# Shaping a minibinder against Q8LAR0

The target is the protein with UniProt accession Q8LAR0, possibly just one domain of it.

Target sequence: FNDGLLPNGDFELGPRHSDMKGTQVINITAIPNWELSGFVEYIPSGHKQGDMILVVPKGAFAVRLGNEASIKQKISVKKGSYYSITFSAARTCAQDERLNVSVAPHHAVMPIQTVYSSSGWDLYSWAFKAQSDYADIVIHNPGVEEDPACGPLIDGVAMRALFPPRPTNKNILKNGGFEEGPWVLPNISSGVLIPPNSIDDHSPLPGWMVESLKAVKYIDSDHFSVPQGRRAVELVAGKESAVAQVVRTIPGKTYVLSFSVGDASNACAGSMIVEAFAGKDTIKVPYESKGKGGFKRSSLRFVAVSSRTRVMFYSTFYAMRNDDFSSLCGPVIDDVKLLSARRP

Starting binder sequence: SKVTLRIEFTVPDPETAEKIAEHLKDLILWLAQTLGLEVEIEVEVRGDTVIVTIKIKGDPEEIEILIKTLLMWLEDQAAKLGAKVEVEVERE

Computed backbone of the complex, before any changes:
Amino acid sequence: FNDGLLPNGDFELGPRHSDMKGTQVINITAIPNWELSGFVEYIPSGHKQGDMILVVPKGAFAVRLGNEASIKQKISVKKGSYYSITFSAARTCAQDERLNVSVAPHHAVMPIQTVYSSSGWDLYSWAFKAQSDYADIVIHNPGVEEDPACGPLIDGVAMRALFPPRPTNKNILKNGGFEEGPWVLPNISSGVLIPPNSIDDHSPLPGWMVESLKAVKYIDSDHFSVPQGRRAVELVAGKESAVAQVVRTIPGKTYVLSFSVGDASNACAGSMIVEAFAGKDTIKVPYESKGKGGFKRSSLRFVAVSSRTRVMFYSTFYAMRNDDFSSLCGPVIDDVKLLSARRP
Amino acid sequence: SKVTLRIEFTVPDPETAEKIAEHLKDLILWLAQTLGLEVEIEVEVRGDTVIVTIKIKGDPEEIEILIKTLLMWLEDQAAKLGAKVEVEVERE
């Protein structure tokens, strides 16, 4: 397996028109590399459906998963290894549209009703542990609507091997720079949603859990301003946006948690406050964002009271970008370090 | 409304050119049928270059959708294949 788009993961190799009725794909193998089931459509960008124009985020085509529809591809993987799946999706009709992403026995139901980007397309991610040398990747719409074509659009299906980061001799916090995470599709500048975890084993952001009710965004330095390195996290989950990691500490020992708070240069202006926690110790970090990038460094000194300390970053900032008045945005966290400190 | 579209698509080898030509013709016919457009398609393969001339008649809005979709697809294929694309559009 090679990281990136799955074979024909962008659906730019489509069915022959003889395998179609209008946009509906009749032959379950007509889309190269994919096995289909249920009501599946192959959609050209700009296609009209009633008063709605369906625009795809990359290339010329996407797939629409109608009633009970699924797409499946078998991929060679390394048993016991971790992988992230990334894909673009947009709702087309029902408020309660969702997708079930699975590699047996693991699955996640992803609600599509929250729109984070003004285009209506968001980039979703999920992670799994390979149980064999092959993974059957299935994206399924479990919905049944009166209009059988009703369902989410899918595009840009990619996969990346995840390597669990390890603490260093100095920094006991894992993946504090967020450099390990899901595949970022080229030419898509919306960032990648990291979903909230209901059962923690396999985050697409290794070492970190999304503990808010909604997803946060994984952003890259090619499309956004990041404080350090090539990756960061944008806390966009609305009224409660949170990421956390549990680290091993020594009771009675003093530590310093340090981190950057900034904005992604995505026109997210406002008076932001990020609250950082180490166990019950906390600091509130105000950041006056002009939406043009930049960051400040802050720290929290604390004495551990347990052998395990939960580090969390929290924001209630809920705003739209000033350049489109529709895309959700929030403060950026990066370059997180937890170091032991010497007493006086 | 009428539009003539001429595409030159140069790929790394002649075998790829033949495959792209067949796929491109099928794609244009499907787009035209889906959008309710009348098309006349001429496809020629000269070595590693595919030359397509398309005369499109129909609703101006649907013609523009076909053109945009086709150009986006060609740009994507050019990036993947290391190909060159040249397009001329003549609107009447």
């Amino acid at each position: 397996f090679n990281d990136g788009l799955l074979p024909n993961g962008d659906f730019e190799l489509g069915p022959r028109h003889s395998d179609m009725k209008g946009t509906q794909v009749i032959n379950i193998t007509a889309i190269p590399n994919w096995e289909l089931s249920g009501f599946v459509e192959y959609i050209p960008s700009g296609h009209k459906q009633g008063d709605m124009i369906l625009v795809v985020p990359k290339g010329a085509f996407a797939v629409r998963l109608g009633n009970e529809a699924s797409i499946k591809q078998k991929i060679s993987v390394k048993k016991g290894s971790y992988y992230s799946i990334t894909f673009s999706a947009a709702r087309t009709c029902a408020q309660d549209e969702r997708l079930n992403v699975s590699v047996a026995p693991h699955h996640a139901v992803m609600p599509i009703q929250t729109v984070y980007s003004s285009s209506g397309w968001d980039l979703y991610s999920w992670a799994f542990k390979a149980q064999s040398d092959y993974a059957d990747i299935v994206i399924h719409n479990p919905g049944v609507e009166e209009d059988p074509a009703c369902g989410p659009l899918i595009d840009g299906v990619a996969m990346r091997a995840l390597f669990p980061p390890r603490p260093t001799n100095k920094n006991i916090l894992k993946n504090g720079g967020f450099e390990e995470g899901p595949w970022v599709l080229p030419n898509i500048s919306s960032g990648v949603l990291i979903p909230p975890n209901s059962i923690d084993d396999h985050s697409p952001l290794p070492g970190w859990m999304v503990e808010s009710l909604k997803a946060v965004k994984y952003i890259d330095s090619d499309h956004f301003s990041v404080p350090q390195g090539r990756r960061a996290v944008e806390l966009v989950a609305g009224k409660e946006s949170a990421v956390a990691q549990v680290v091993r500490t020594i009771p009675g020992k003093t530590y310093v948690l340090s981190f950057s708070v900034g904005d992604a240069s995505n026109a997210c202006a406002g008076s932001m406050i990020v609250e950082a926690f180490a166990g019950k110790d906390t600091i509130k970090v105000p950041y006056e964002s002009k939406g043009k990038g930049g960051f400040k460094r802050s720290s929290l000194r604390f004495v551990a009271v347990s052998s395990r300390t939960r580090v969390m970053f929290y924001s209630t900032f809920y705003a739209m970008r000033n350049d489109d008045f529709s895309s959700l945005c929030g403060p950026v966290i990066d370059d997180v370090k937890l170091l032991s400190a010497r007493r006086p | 409304s009428k539009v003539t579209l001429r595409i030159e698509f140069t790929v790394p080898d002649p075998e790829t050119a033949e495959k792209i030509a067949e796929h491109l013709k099928d794609l244009i016919l499907w787009l035209a049928q889906t959008l309710g457009l009348e098309v006349e398609i001429e496809v020629e393969v000269r070595g590693d270059t595919v030359i397509v001339t398309i005369k499109i008649k129909g609703d101006p809005e649907e013609i523009e959708i076909l053109i945009k979709t086709l150009l986006m697809w060609l740009e994507d294929q050019a990036a993947k294949l290391g190909a060159k694309v040249e397009v001329e559009v003549e609107r009447e």

Nothing here is measured in a lab: every structure is predicted, and each outcome reflects how the modelled interface scores.

## The first helix and the His17 loop

What happens if the binder's Asp26, on its first helix, changes to Trp? The variant scores below the starting design, which remains the current lead. Asp26 rests against the target's Arg16 and hydrogen-bonds to both the backbone and the side chain of its His17. With Trp, the binder has no reliable predicted placement, perhaps because a bulky ring cannot replace a small hydrogen-bond acceptor.

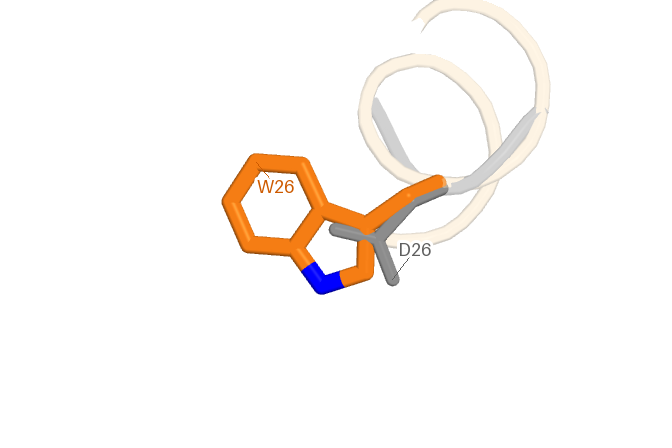
Asp26 to Trp, with the old binder laid onto the new pose and no target residue near enough to draw; close-ups show the old side chain in gray, the new in orange and any target residues in blue. In every panel, a dashed line is a polar contact in that particular model; the description keeps to bonds found in a majority of the models.

What about Leu29 to Glu, a turn along the same helix? This scores above the starting design and becomes the current lead. Leu29 has no consistent contact with the target, whereas Glu29 grazes the target's His17, and the binder's Asp26 now leans on that histidine too. An acid may suit this polar edge better than a hydrocarbon, though such light contact explains little.

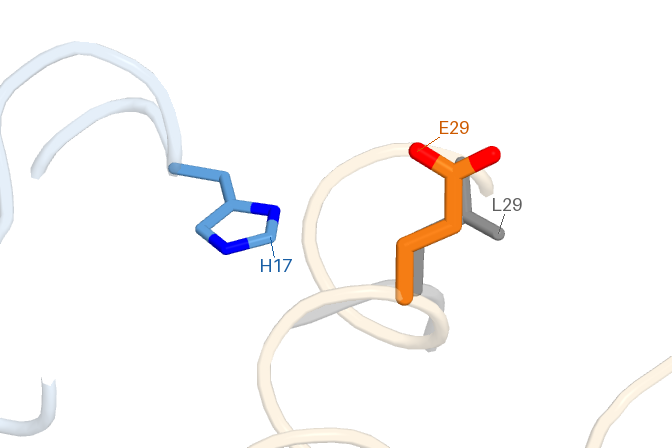
Leu29 to Glu, beside the target's His17.

How does the design respond to Asp26 to Glu, which keeps the charge? It scores far below the current lead, and Asp stays. The aspartate lies against the target's Arg16 and His17 and bonds to the His17 backbone, while the glutamate variant finds no dependable pose. Since Glu is only one methylene longer, reach and geometry probably matter here beyond charge alone.

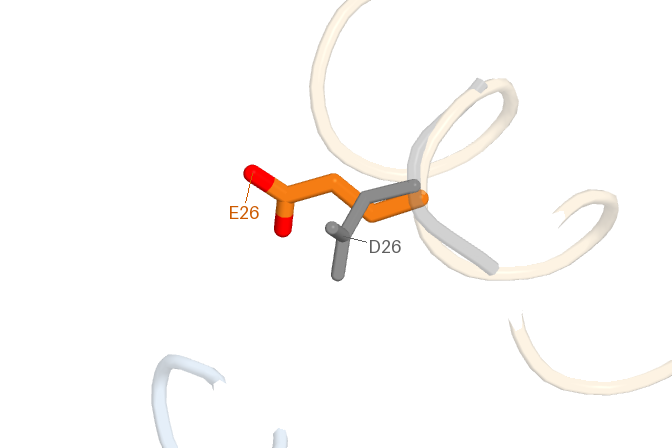
Asp26 to Glu, with the old binder overlaid on the new pose and no target residue close enough to show.

## Both helices against the target's loops

On the binder's second helix, what comes of changing Trp73 to Met? The score falls far below that of the current lead, so the change is dropped. Trp73 presses against the target's Glu12 and Phe61 and donates a hydrogen bond to the Glu12 backbone. With Met, the modelled complex is uncertain. A flexible hydrophobic chain seems a poor substitute for a flat ring beside Phe61.

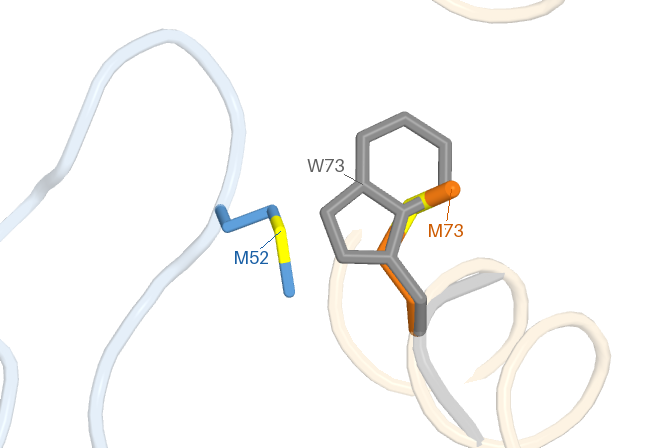
Trp73 to Met, with the old binder overlaid on the new pose and the target's Met52 drawn.

Back on the first helix, where does Gln33 to His land? It scores far below the current lead and is set aside. Gln33 hydrogen-bonds to the target's His17, but the His variant has no trustworthy pose from which to read contacts. Histidine can form hydrogen bonds too, so the difficulty may lie in fitting its rigid ring here.

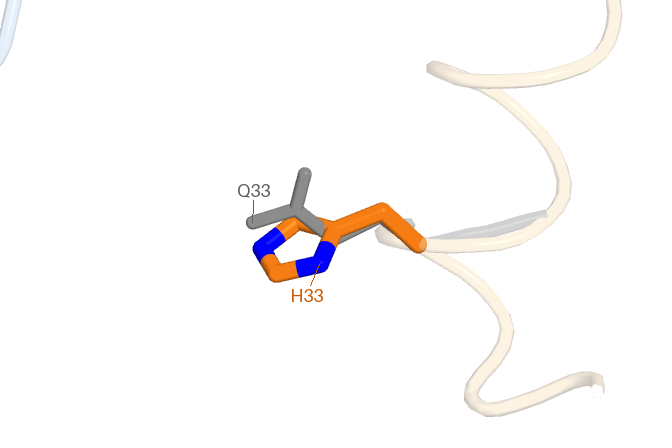
Gln33 to His, with the old binder superimposed on the new pose and no target residue within drawing range.

And next door, what does Thr34 to Leu do? This step scores far above the current lead and replaces it. Thr34 only brushes the target's Thr23 and His47, whereas Leu34 settles against its Gly22, Thr23 and Pro44. The larger nonpolar side chain plausibly fills space between loop and strand. The gain comes even though the binder's Thr69 loses its hydrogen bond to the backbone of the target's Ser45.

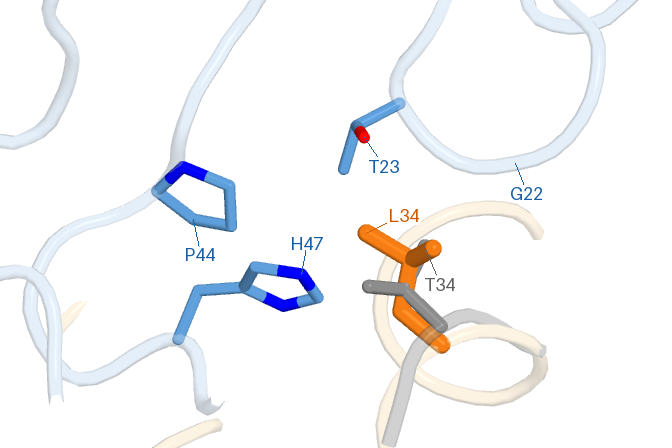
Thr34 to Leu, with the target's Gly22, Thr23, Pro44 and His47.

Suppose the binder's Gln33 now changes to Asp: which way does the score move? It edges slightly above the current lead, and Asp33 is carried forward. Both side chains touch the target's His17 and hydrogen-bond to it, so the contacts do not explain the difference. A compact, charged acceptor may suit that histidine a little better than Gln does, and much better than a second histidine ring.

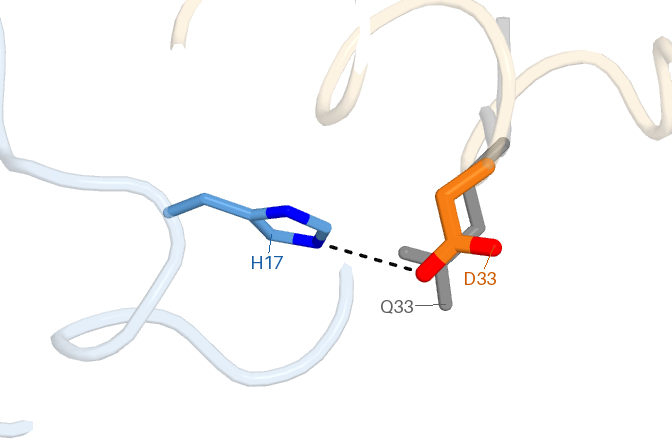
Gln33 to Asp, next to the target's His17.

## The second helix over the target's strands

What follows when Thr69 to Phe and Asp76 to Ile enter the second helix together? The pair scores about level with the current lead and is not kept. In the lead, Thr69 touches the target's Phe61 and again bonds to its Ser45 backbone. Phe69 trades that bond for broader contact, spanning Pro44, Ser45, Ala60 and Phe61. Ile76 removes a negative charge near the target's acidic Asp10 and Glu12 and lies against Gly59 and Ala60 instead.

Elsewhere, the binder's Glu22 and Asp26 gain salt bridges to the target's Arg16, but its Glu61 and Glu62 lose theirs to the target's Lys48, and its Trp73 loses the bond to the Glu12 backbone. These gains and losses may cancel.

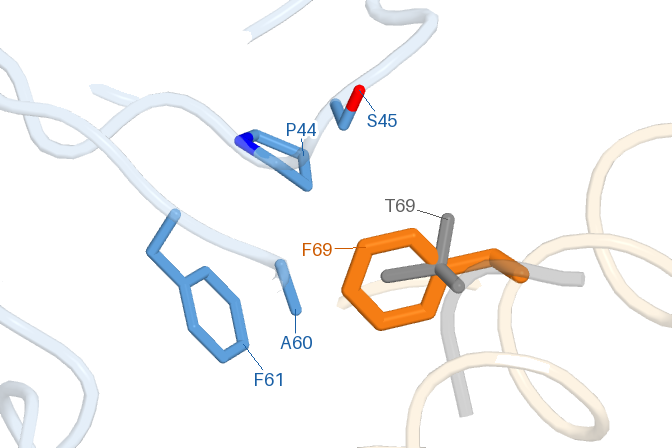
Thr69 to Phe, with the target's Pro44, Ser45, Ala60 and Phe61.

How do Asp33 to Gly and Thr69 to Ala fare, one on each helix? Together they score below the current lead, and both are discarded. Gly33 gives up the contact and hydrogen bond with the target's His17. Ala69 loses the target's Ser45 and Phe61 and only skims Pro44 and Ala60. Some contacts form elsewhere, while the binder's Glu62 loses its salt bridge. Either shortened side chain could be responsible, and glycine also tends to loosen helices.

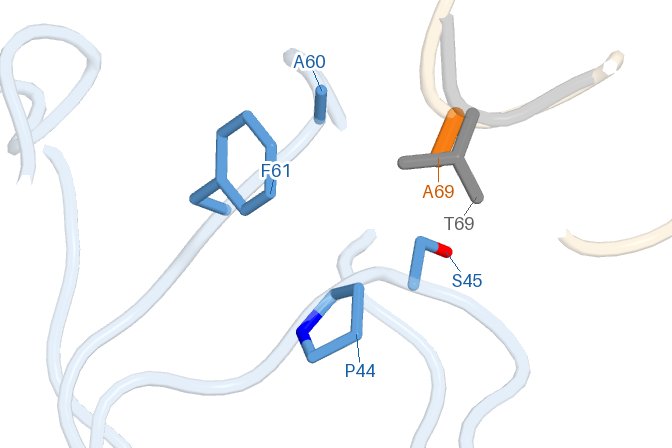
Thr69 to Ala, shown with the target's Pro44, Ser45, Ala60 and Phe61.

Earlier in the second helix, what is the effect of Glu61 to Tyr with Ile65 to Lys? The score is essentially unchanged, and the current lead stands. Tyr61 exchanges a salt bridge with the target's Lys48 for a faint touch on Ile53. Lys65 hydrogen-bonds to the backbone of the target's Gly46, which Ile65 hardly reaches. The binder's Glu62 also loses its bridge to Lys48, while its Glu22 gains one to Arg16. The polar contacts here appear exchangeable.

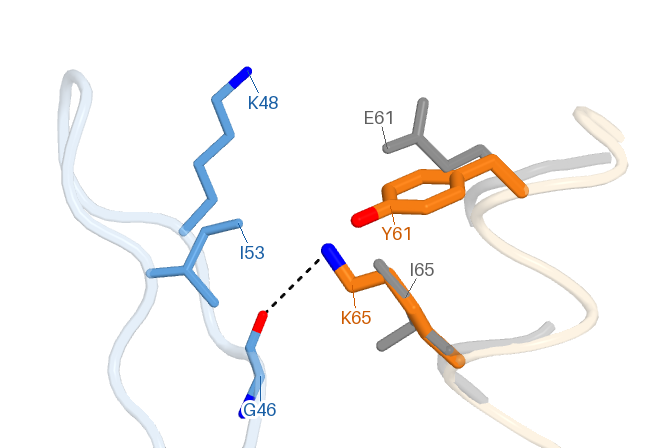
Ile65 to Lys and Glu61 to Tyr, with the target's Gly46, Lys48 and Ile53.

What if Thr69 to Val is paired with Gln77 to Met on that helix? The result scores above the current lead, and both changes are kept. Val69, shaped like Thr but lacking its hydroxyl, loses the bond to the target's Ser45, keeps Phe61 and adds Pro44. Met77 nestles against the target's Leu13, where Gln77 merely grazes Glu12 and Leu13. The binder's Leu34 and Met72 also pick up the target's His47 and Gly59, respectively. Better nonpolar packing is a likely reason, but neither change can be credited alone.

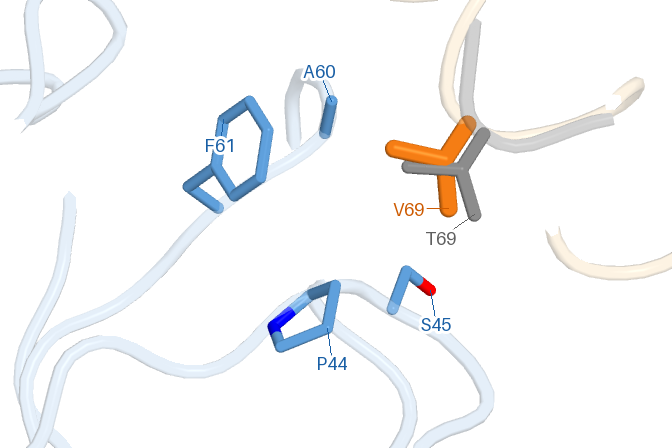
Thr69 to Val, among the target's Pro44, Ser45, Ala60 and Phe61.

## The aromatic contacts and the acidic loop

Where does the binder's Trp73 to Tyr leave the design? It scores about even with the current lead, which keeps Trp. Tyr73 still meets the target's Phe61 but loses the contact and hydrogen bond with Glu12, and the binder's Met77 parts from the target's Leu13. Set beside the Met variant at position 73, this suggests that an aromatic ring matters more than that hydrogen bond.

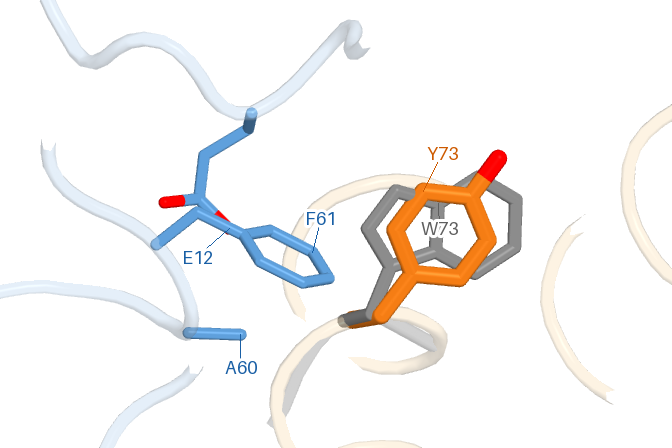
Trp73 to Tyr, with the target's Glu12, Ala60 and Phe61.

And what of Trp30 to Phe, on the first helix? This one scores below the current lead, so Trp stays. Trp30 spreads across the target's His17, Met20, Thr23, Tyr42, Pro44 and Phe61 and bonds to the Gly22 backbone. Phe30 retains only His17, Met20 and Tyr42. Other first-helix residues gain contacts, while the second helix loses some. The site seems to favor the larger ring system with its NH donor, though this step cannot separate size from hydrogen bonding.

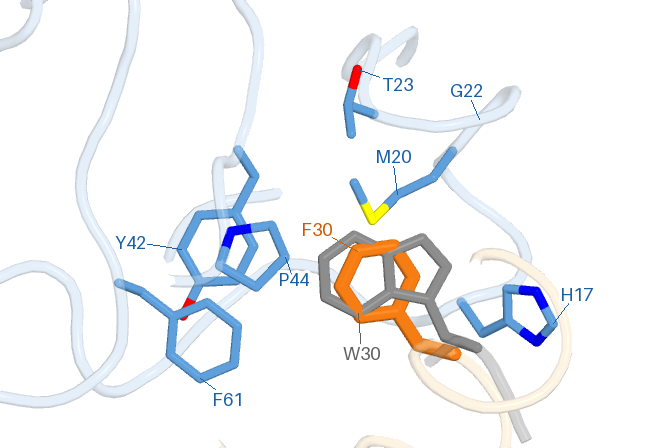
Trp30 to Phe, with the target's His17, Met20, Gly22, Thr23, Tyr42, Pro44 and Phe61.

What does Asp76 to His do on the second helix? It scores on a par with the current lead and is not adopted. Asp76 sits near the like charges of the target's Asp10 and Glu12. His76 instead hydrogen-bonds to Asp10 and contacts Glu12, Lys58 and Gly59. Nearby, the binder's Met72 and Trp73 gain contacts, while Met77 loses its own. The seemingly friendlier chemistry does not show up in the outcome.

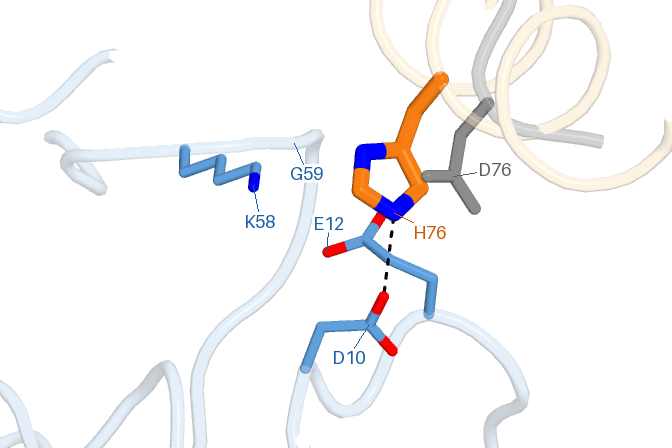
Asp76 to His, with the target's Asp10, Glu12, Lys58 and Gly59.

## The whole interface

The best design overall carries Leu29 to Glu, Gln33 to Asp, Thr34 to Leu, Thr69 to Val and Gln77 to Met. It scores far above the start, and its interface is confidently predicted.

Final binder sequence: SKVTLRIEFTVPDPETAEKIAEHLKDLIEWLADLLGLEVEIEVEVRGDTVIVTIKIKGDPEEIEILIKVLLMWLEDMAAKLGAKVEVEVERE

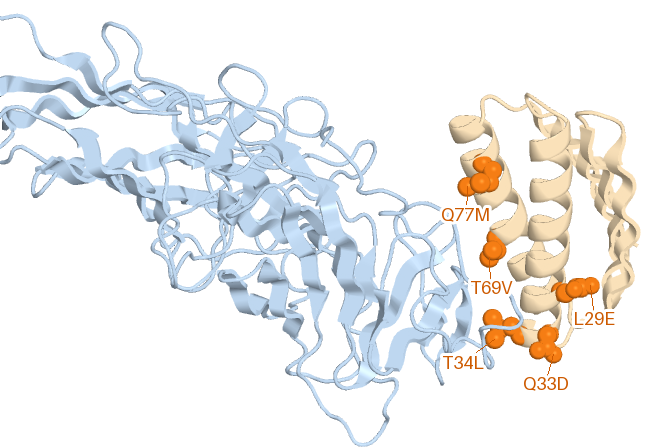
The final complex, with the target in pale blue, the binder in pale orange and side chains that differ from the start as orange spheres.

So what does this target want from a binder? On the first helix, the predictions favor Trp30 reaching across the target's loop and strands, with Leu34 beside it on the target's Pro44. Around the target's His17, they favor the acids Asp26, Glu29 and, slightly, Asp33. On the second helix, they favor Trp or Tyr at 73 against the target's Phe61, along with the nonpolar pair Val69 and Met77. Binder positions 61, 65 and 76 tolerate the changes tried, without gain.

The predictions argue against a longer side chain at binder position 26, Phe at 30, His at 33, Met at 73, and trimming 33 and 69 together to Gly and Ala.